The starting design is an 86-residue minibinder that lays its first strand alongside a strand of its target, an anti-sigma factor antagonist, and rests its first helix against a neighbouring target helix.

Target sequence: MTDDRFQVATEVLDHVVELRPVGEIDIATVAAFRAALWAAPARPVVRVDLSGVRLLSAAGVRTLAAAHLRVRARGGELVLVDPAPMVARVLRVTGLHRVVPVRESGPARELVTCAAA

Starting binder sequence: GELREFFENFIESARIASKRGREFSLIVKTRDYNLEFNFDPKSGIVRIKIQRGEREIEAPFRLDDEKAIERVYELLDRIEEEIRRQ

Predicted starting complex, target first:
Amino acid sequence: MTDDRFQVATEVLDHVVELRPVGEIDIATVAAFRAALWAAPARPVVRVDLSGVRLLSAAGVRTLAAAHLRVRARGGELVLVDPAPMVARVLRVTGLHRVVPVRESGPARELVTCAAA
Amino acid sequence: GELREFFENFIESARIASKRGREFSLIVKTRDYNLEFNFDPKSGIVRIKIQRGEREIEAPFRLDDEKAIERVYELLDRIEEEIRRQ
């Protein structure tokens, strides 16, 4: 009923960690989003499924950029998956899509599956 | 370990959120355990749920209850040790 909640679902697999934030990433929630990203164990692939994100603030973009650098420093690759149209536009306007791969999973939206690296 | 890190980061986020944040949750699925952490800033209550196989632990506590937080850290450390012994 209420949409004021924020949630991050994380799935830890052998070669990938998948994060799915749900809600708005803004000044009130970006600390929780960052905490989830930083708590994730090192894996060759870190996937962030953006399909449940209704709003991505500038602070959220900066957090993703910082996560990209951190994941690369740990030997992995950050991939963003299925941003909704408004979020995809934010990624394009800020230029983050040129730095971090952005993937779409086709007509059906589904959780990112395990991938061997 | 990982379990302790998830809880530690969640508590830090909850302390930030207690000032004017939103209710938020962290859900974690792994091969060895599943976690659900929730914080409601209106009540100041943290709720944890830890599932391993058919075993499940649930514990509500106030964010300002430092002794409860310490007990959860100890619990999580014991759970991680048990997983390593399997």

Backbone hydrogen bonds join binder Glu23, Ser25, Ile27 and Lys29 to target Phe6, Val8, Thr10 and Val12. The binder's helix covers target Ala31, Ala32, Ala35 and Ala39, while binder Arg22, Glu23 and Arg31 form salt bridges with target Asp26, Arg5 and Asp14, respectively. All structures and binding effects here are computed estimates that await experimental confirmation. Each variant is made from, and compared with, the best design so far, called the incumbent.

In a phrase, the prediction for p.Thr30Tyr is far better. Near the end of the binder's first strand, both threonine and tyrosine lie against target Val12. Elsewhere, binder Phe6 gains contact with target Val12 and Pro41, while binder Arg31 loses its salt bridge. The larger ring may help consolidate a nonpolar cluster where strand and helix meet. This variant becomes the incumbent.

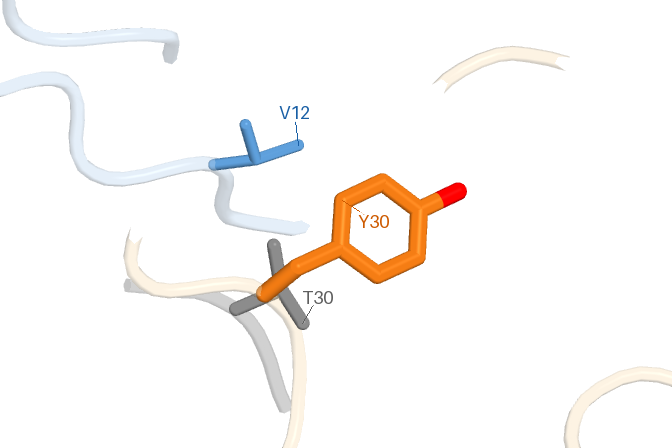
The p.Thr30Tyr site beside target Val12, with the old side chain in gray, the new one in orange and the target in blue. These views use one predicted model apiece and draw its polar contacts as dashes; the text follows the consensus of the predictions, so the two can differ.

For p.Glu5Leu + p.Glu23Trp + p.Ser25Tyr, we would expect much weaker binding than the incumbent's. Binder Leu5 settles against target Ala39, and Tyr25 hydrogen-bonds to target Arg5, but Trp23 in the binder's loop gives up the salt bridge to that arginine. Losing the charge pair is a plausible cost, though the mutations are not tested separately.

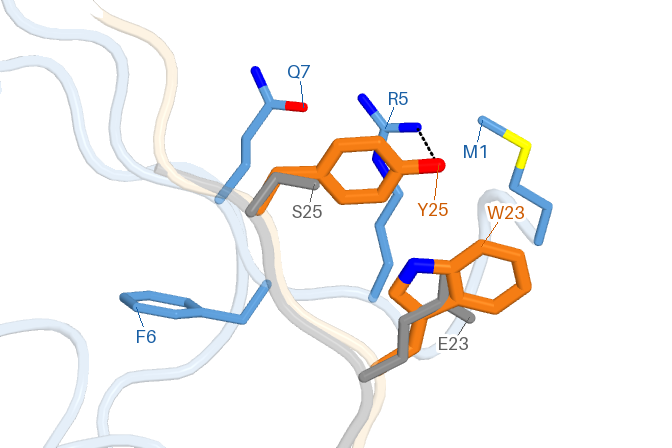
The p.Ser25Tyr + p.Glu23Trp sites with target Met1, Arg5, Phe6 and Gln7.

The variant p.Phe6Met + p.Arg22Ile + p.Arg31Asp goes down as probably a worse binder. The binder's Phe6 ring spans target Thr10, Val12, Ala39 and Pro41, whereas methionine keeps only Ala39 and Pro41. Binder Ile22 cannot retain a salt bridge to target Asp4, and position 31 stays peripheral. The lost reach from binder helix to target strand may contribute.

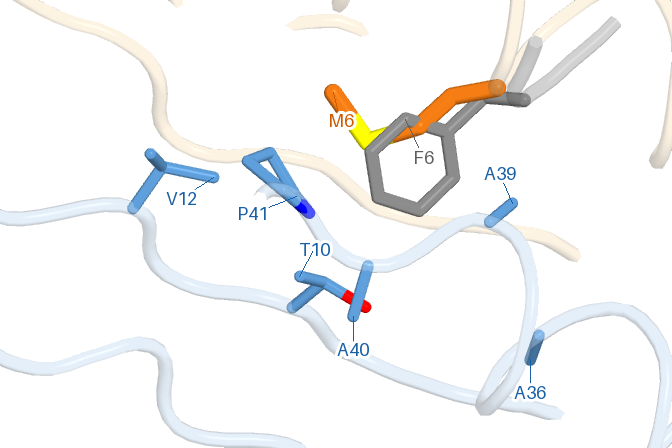
The p.Phe6Met site with target Thr10, Val12, Ala39 and Pro41.

The binder is altered by p.Ser13Trp + p.Ile16Tyr + p.Leu26Tyr, and its modelled grip loosens greatly. Binder Trp13 trades a hydrogen bond to the backbone of target Ala31 for contact with the alanine face, Tyr16 stays on Ala31, and Tyr26 extends beyond target Val8 to Thr10 and Ala36. The added contact does not explain the decline; crowding or a buried hydroxyl might.

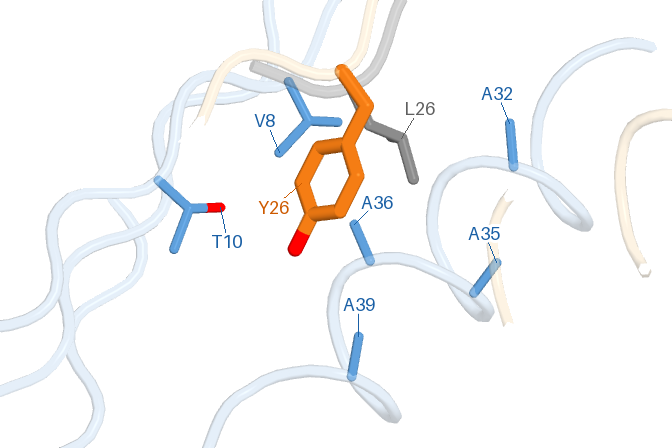
The p.Leu26Tyr site with target Val8, Thr10, Ala32, Ala35, Ala36 and Ala39.

If p.Phe6Leu + p.Ile27Arg + p.Tyr30Phe is tested, it should come out far behind the incumbent. Binder Arg27 adds a hydrogen bond to target Gln7, and Phe30 still meets target Val12, but Leu6 retains only target Ala39. As with methionine, removing the ring at binder position 6 may undo the nonpolar cluster, although its share of the loss is unknown.

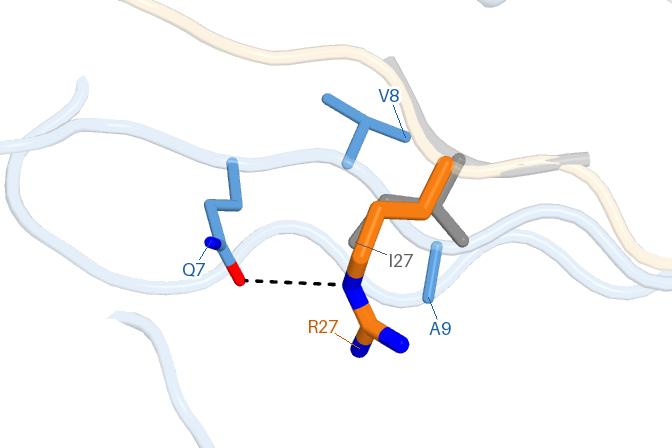
The p.Ile27Arg site with target Gln7, Val8 and Ala9.

In silico, the affinity of p.Ser13Trp + p.Phe24Met + p.Ser25Asn declines relative to the incumbent. On the binder's strand, Met24 adds contact with target Val8 and Asn25 hydrogen-bonds to target Gln7. Trp13 again lies across the alanines, while binder Asn9 and Ile16 lose target Ala35 and Ala31, suggesting that the indole wedges the helices apart.

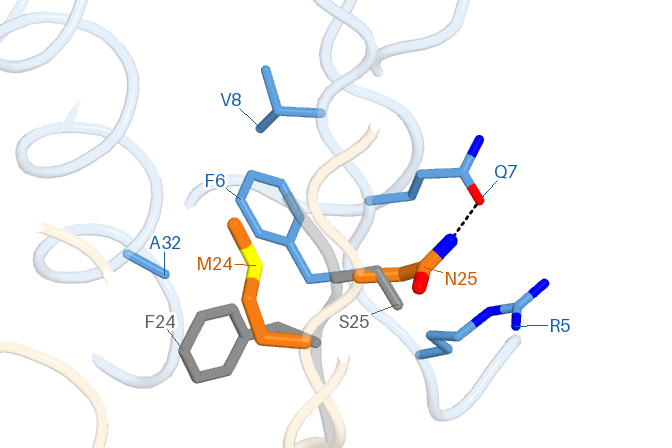
The p.Ser25Asn + p.Phe24Met sites with target Arg5, Phe6, Gln7, Val8 and Ala32.

Summed up in a word, the forecast for p.Glu5Asn + p.Leu26Phe + p.Arg84Ala is better. Where binder Glu5 only grazes target Ala39, asparagine hydrogen-bonds to its backbone. Binder position 26 shifts from target Val8 to Ala35 and Ala36, whose methyl groups plausibly suit a flat ring. Position 84, in the second helix, makes no lasting target contact either way. None can be credited alone, and all three pass into the new incumbent.

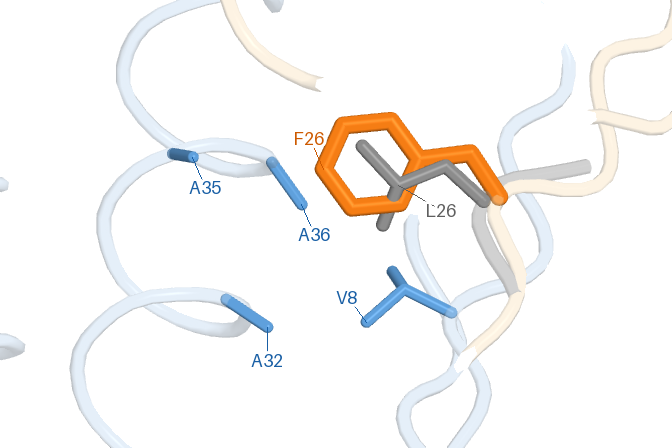
The p.Leu26Phe site with target Val8, Ala32, Ala35 and Ala36.

For p.Ser25Thr, expected binding is on par with the incumbent's, so the mutation is not kept. Threonine preserves the backbone hydrogen bonds to target Phe6 and Val8, consistent with a strand position that works mainly through its main chain.

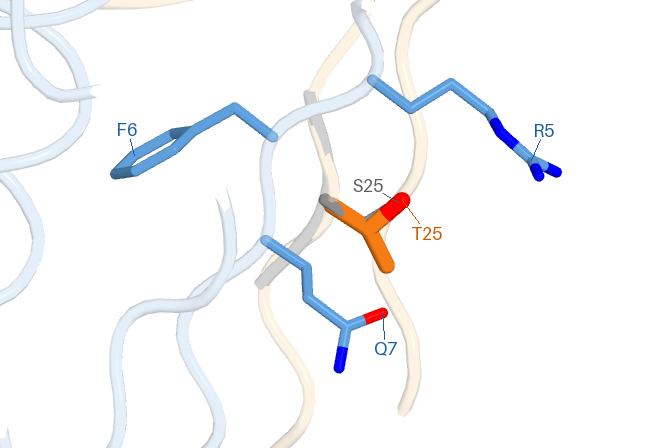
The p.Ser25Thr site with target Arg5, Phe6 and Gln7.

The note against p.Val28Met reads: probably a worse binder. Valine on the binder's strand scarcely reaches target Thr10, whereas methionine contacts Thr10, Val12 and Pro41. Binder Phe6, however, loses Thr10 and Val12, and binder Asn5 loses its hydrogen bond. The longer side chain appears to compete for space that the ring already fills well.

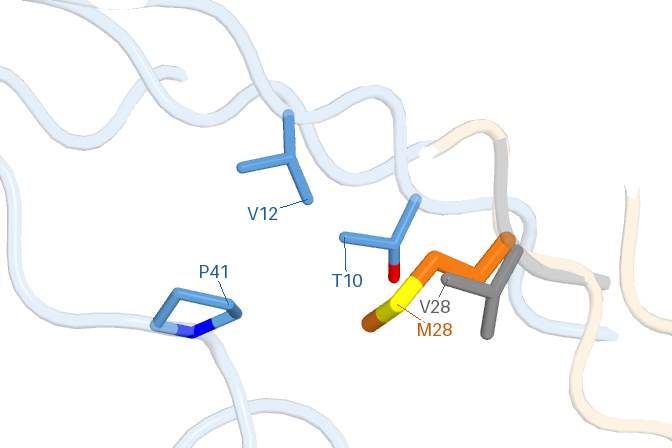
The p.Val28Met site with target Thr10, Val12 and Pro41.

With p.Ile16Glu + p.Ser25Lys + p.Phe26Leu, the binder's predicted hold on the target loosens. Binder Glu16 all but leaves target Ala31, Lys25 maintains the strand pairing, and Leu26 retreats from target Ala35 and Ala36 to Val8. Poorer coverage of the alanine face is a reasonable reading of the combined effect.

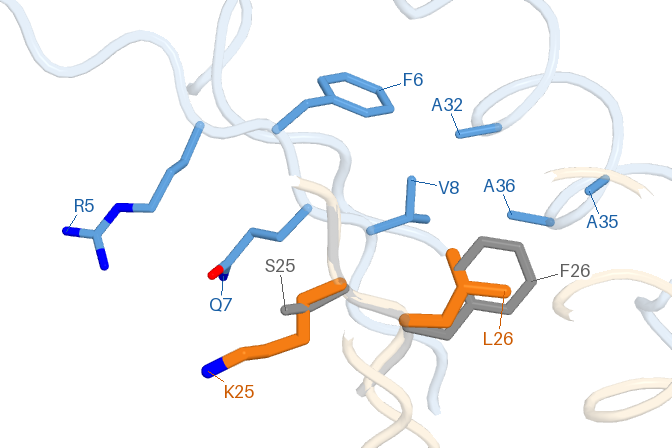
The p.Ser25Lys + p.Phe26Leu sites with target Arg5 through Val8, Ala32, Ala35 and Ala36.

Put to the test, p.Ser25Ile should finish level with the incumbent. Isoleucine keeps the backbone bonds and adds contact with target Gln7, while binder Asn5 loses its hydrogen bond and Arg22 its bridge to target Asp4. A branched side chain again seems tolerated without net benefit, and serine stays.

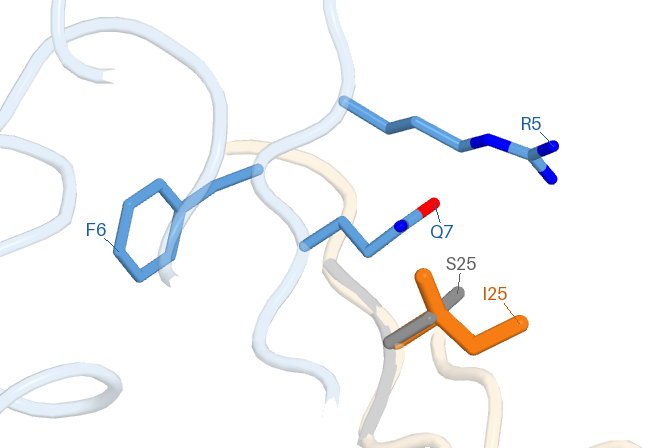
The p.Ser25Ile site with target Arg5, Phe6 and Gln7.

The computed affinity of p.Phe24Ser is on par with the incumbent's. The binder's ring rests on target Phe6 and Ala32, which serine merely brushes. New contacts may compensate, including a backbone hydrogen bond between binder Arg22 and target Ala28. Phenylalanine is retained, though it seems less important than its packing suggests.

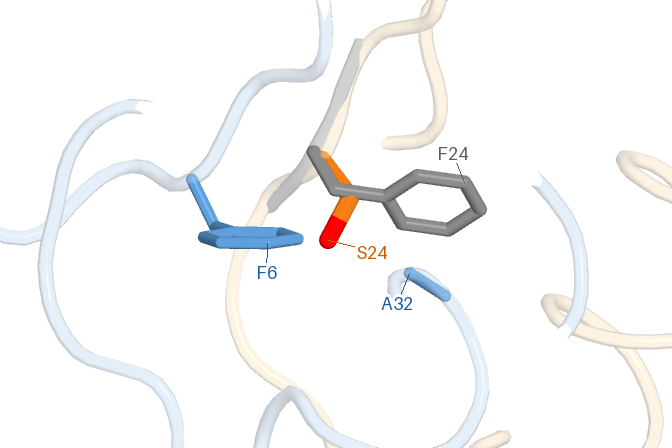
The p.Phe24Ser site with target Phe6 and Ala32.

The one-word prediction for p.Arg22Ile is neutral. The binder's loop gives up salt bridges to target Asp4 and Asp26, and isoleucine lies against target Asp4, Arg5 and Thr29. Charge pairs near solvent often yield little net energy because water competes for them, which may apply here. The incumbent stands.

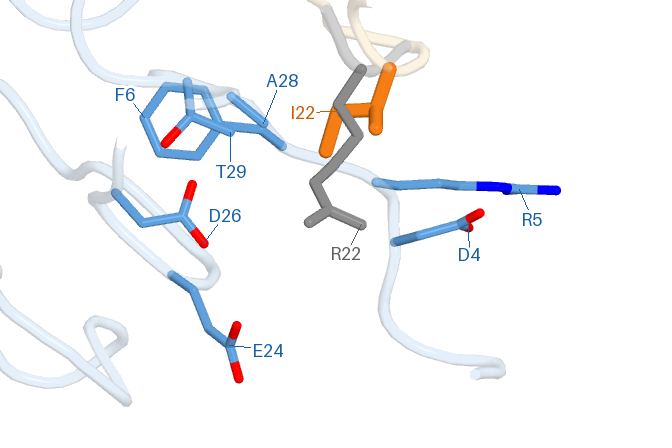
The p.Arg22Ile site with target Asp4, Arg5, Asp26, Ala28 and Thr29.

We would expect p.Asn9Leu to bind about as well as the incumbent. This binder helix position keeps target Ala39 and exchanges Ala35 for Trp38, while binder Asn5 loses its hydrogen bond. The changes appear to balance, and leucine is not adopted.

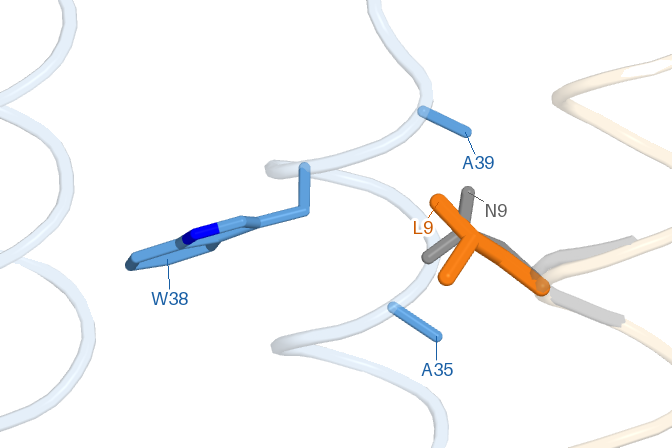
The p.Asn9Leu site with target Ala35, Trp38 and Ala39.

The variant p.Glu23Asn + p.Phe24Met + p.Tyr30Pro is marked as probably a far worse binder. Binder Asn23 forfeits the salt bridge to target Arg5, Met24 makes only glancing contact, and Pro30 leaves target Val12. Neighbouring binder Lys29 also loses its backbone bond to target Thr10. Proline restricts the backbone and probably disturbs the paired strand, compounding the side-chain losses.

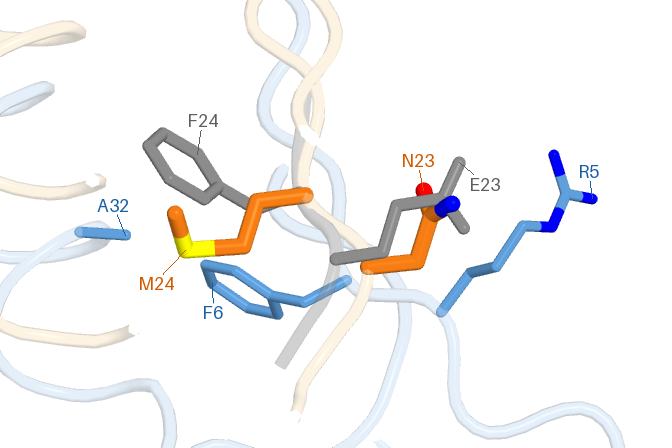
The p.Glu23Asn + p.Phe24Met sites with target Arg5, Phe6 and Ala32.

Altering the binder by p.Ile16Ala + p.Tyr30Arg + p.Asn34Phe leaves its modelled grip about as it was. Binder Ala16 no longer reaches target Ala31, and position 34, on the second strand, stays off the interface. Arg30 still contacts target Val12, despite the like charge of target Arg43 nearby, so its long aliphatic stem may stand in for the ring. None is carried forward.

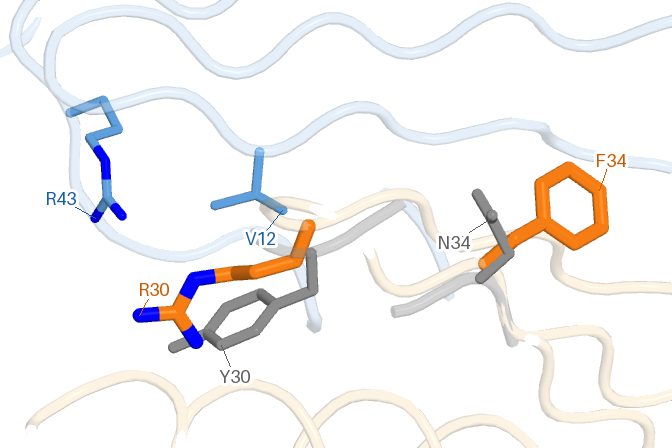
The p.Tyr30Arg + p.Asn34Phe sites with target Val12 and Arg43.

If tested, p.Asn5His + p.Glu23Asp + p.Val28Pro should trail the incumbent by a wide margin. Binder His5 touches target Ala39 without the hydrogen bond, and Asp23, though still acidic, no longer forms a salt bridge with target Arg5, perhaps for lack of reach. Pro28, like valine, only skims target Thr10, but it lacks an amide hydrogen and may destabilize the binder's sheet.

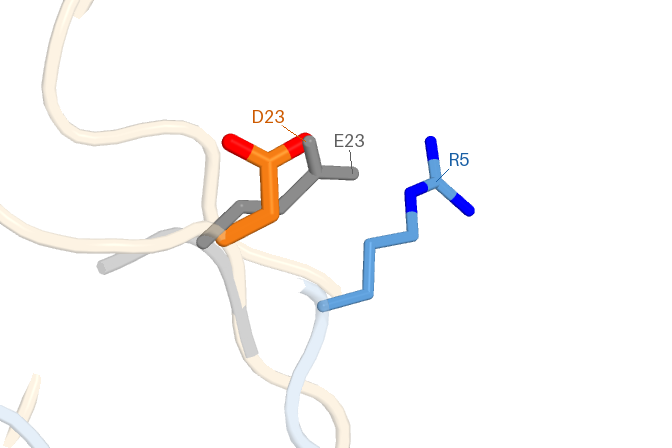
The p.Glu23Asp site with target Arg5.

In silico, the affinity of p.Ser13Tyr + p.Ile27Met + p.Tyr30Thr falls far below the incumbent's. Binder Tyr13 replaces a hydrogen bond to the backbone of target Ala32 with bulk against the alanines, and binder Asn9 and Ile16 lose contacts there. Met27 adds target Gln7. Thr30 still meets target Val12 but reverses the earlier favorable mutation, which probably accounts for part of the decline.

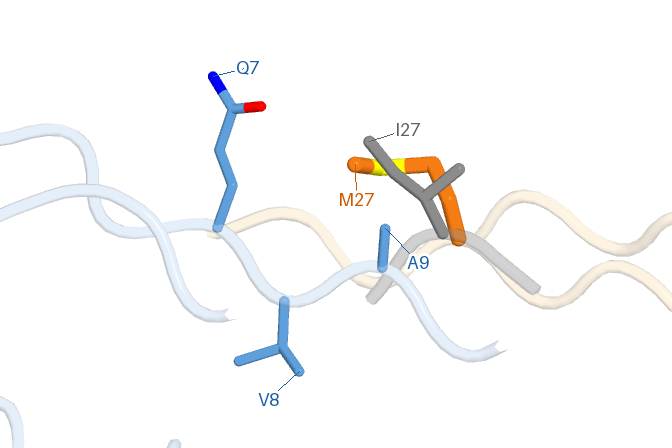
The p.Ile27Met site with target Gln7, Val8 and Ala9.

The best design overall is p.Glu5Asn + p.Leu26Phe + p.Thr30Tyr + p.Arg84Ala. It is predicted to bind far better than the starting design, and its interface is modelled with confidence.

Final binder sequence: GELRNFFENFIESARIASKRGREFSFIVKYRDYNLEFNFDPKSGIVRIKIQRGEREIEAPFRLDDEKAIERVYELLDRIEEEIARQ

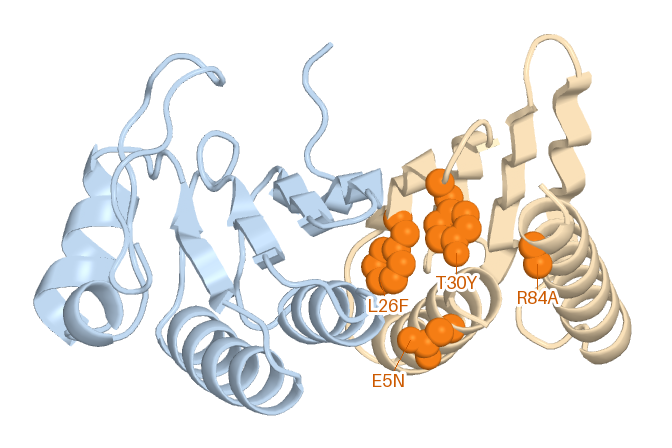
The whole final complex, with the target in pale blue, the binder in pale orange and the side chains that differ from the start as orange spheres.

Against this target, the predictions favor a binder strand that pairs with the backbone from target Phe6 to Val12, backed by well-placed aromatic rings. Binder Tyr30 against target Val12 has the clearest support, although arginine is tolerated there in one combination. Evidence drawn mostly from combined mutations also favors binder Phe6 spanning the target's strand and helix, Phe26 on target Ala35 and Ala36, Glu23 paired with target Arg5, and a small serine at position 13 facing the alanines. Binder positions 9, 22, 24 and 25 accept the single substitutions tried, and the Asn5 hydrogen bond can lapse without evident cost.

The predictions disfavor variants with large aromatics at binder position 13, proline in the pairing strand, a replacement for Phe6 or Glu23, or a methionine at position 28 that intrudes on binder Phe6. Added contact is a poor guide on this surface when it displaces packing that is already in place.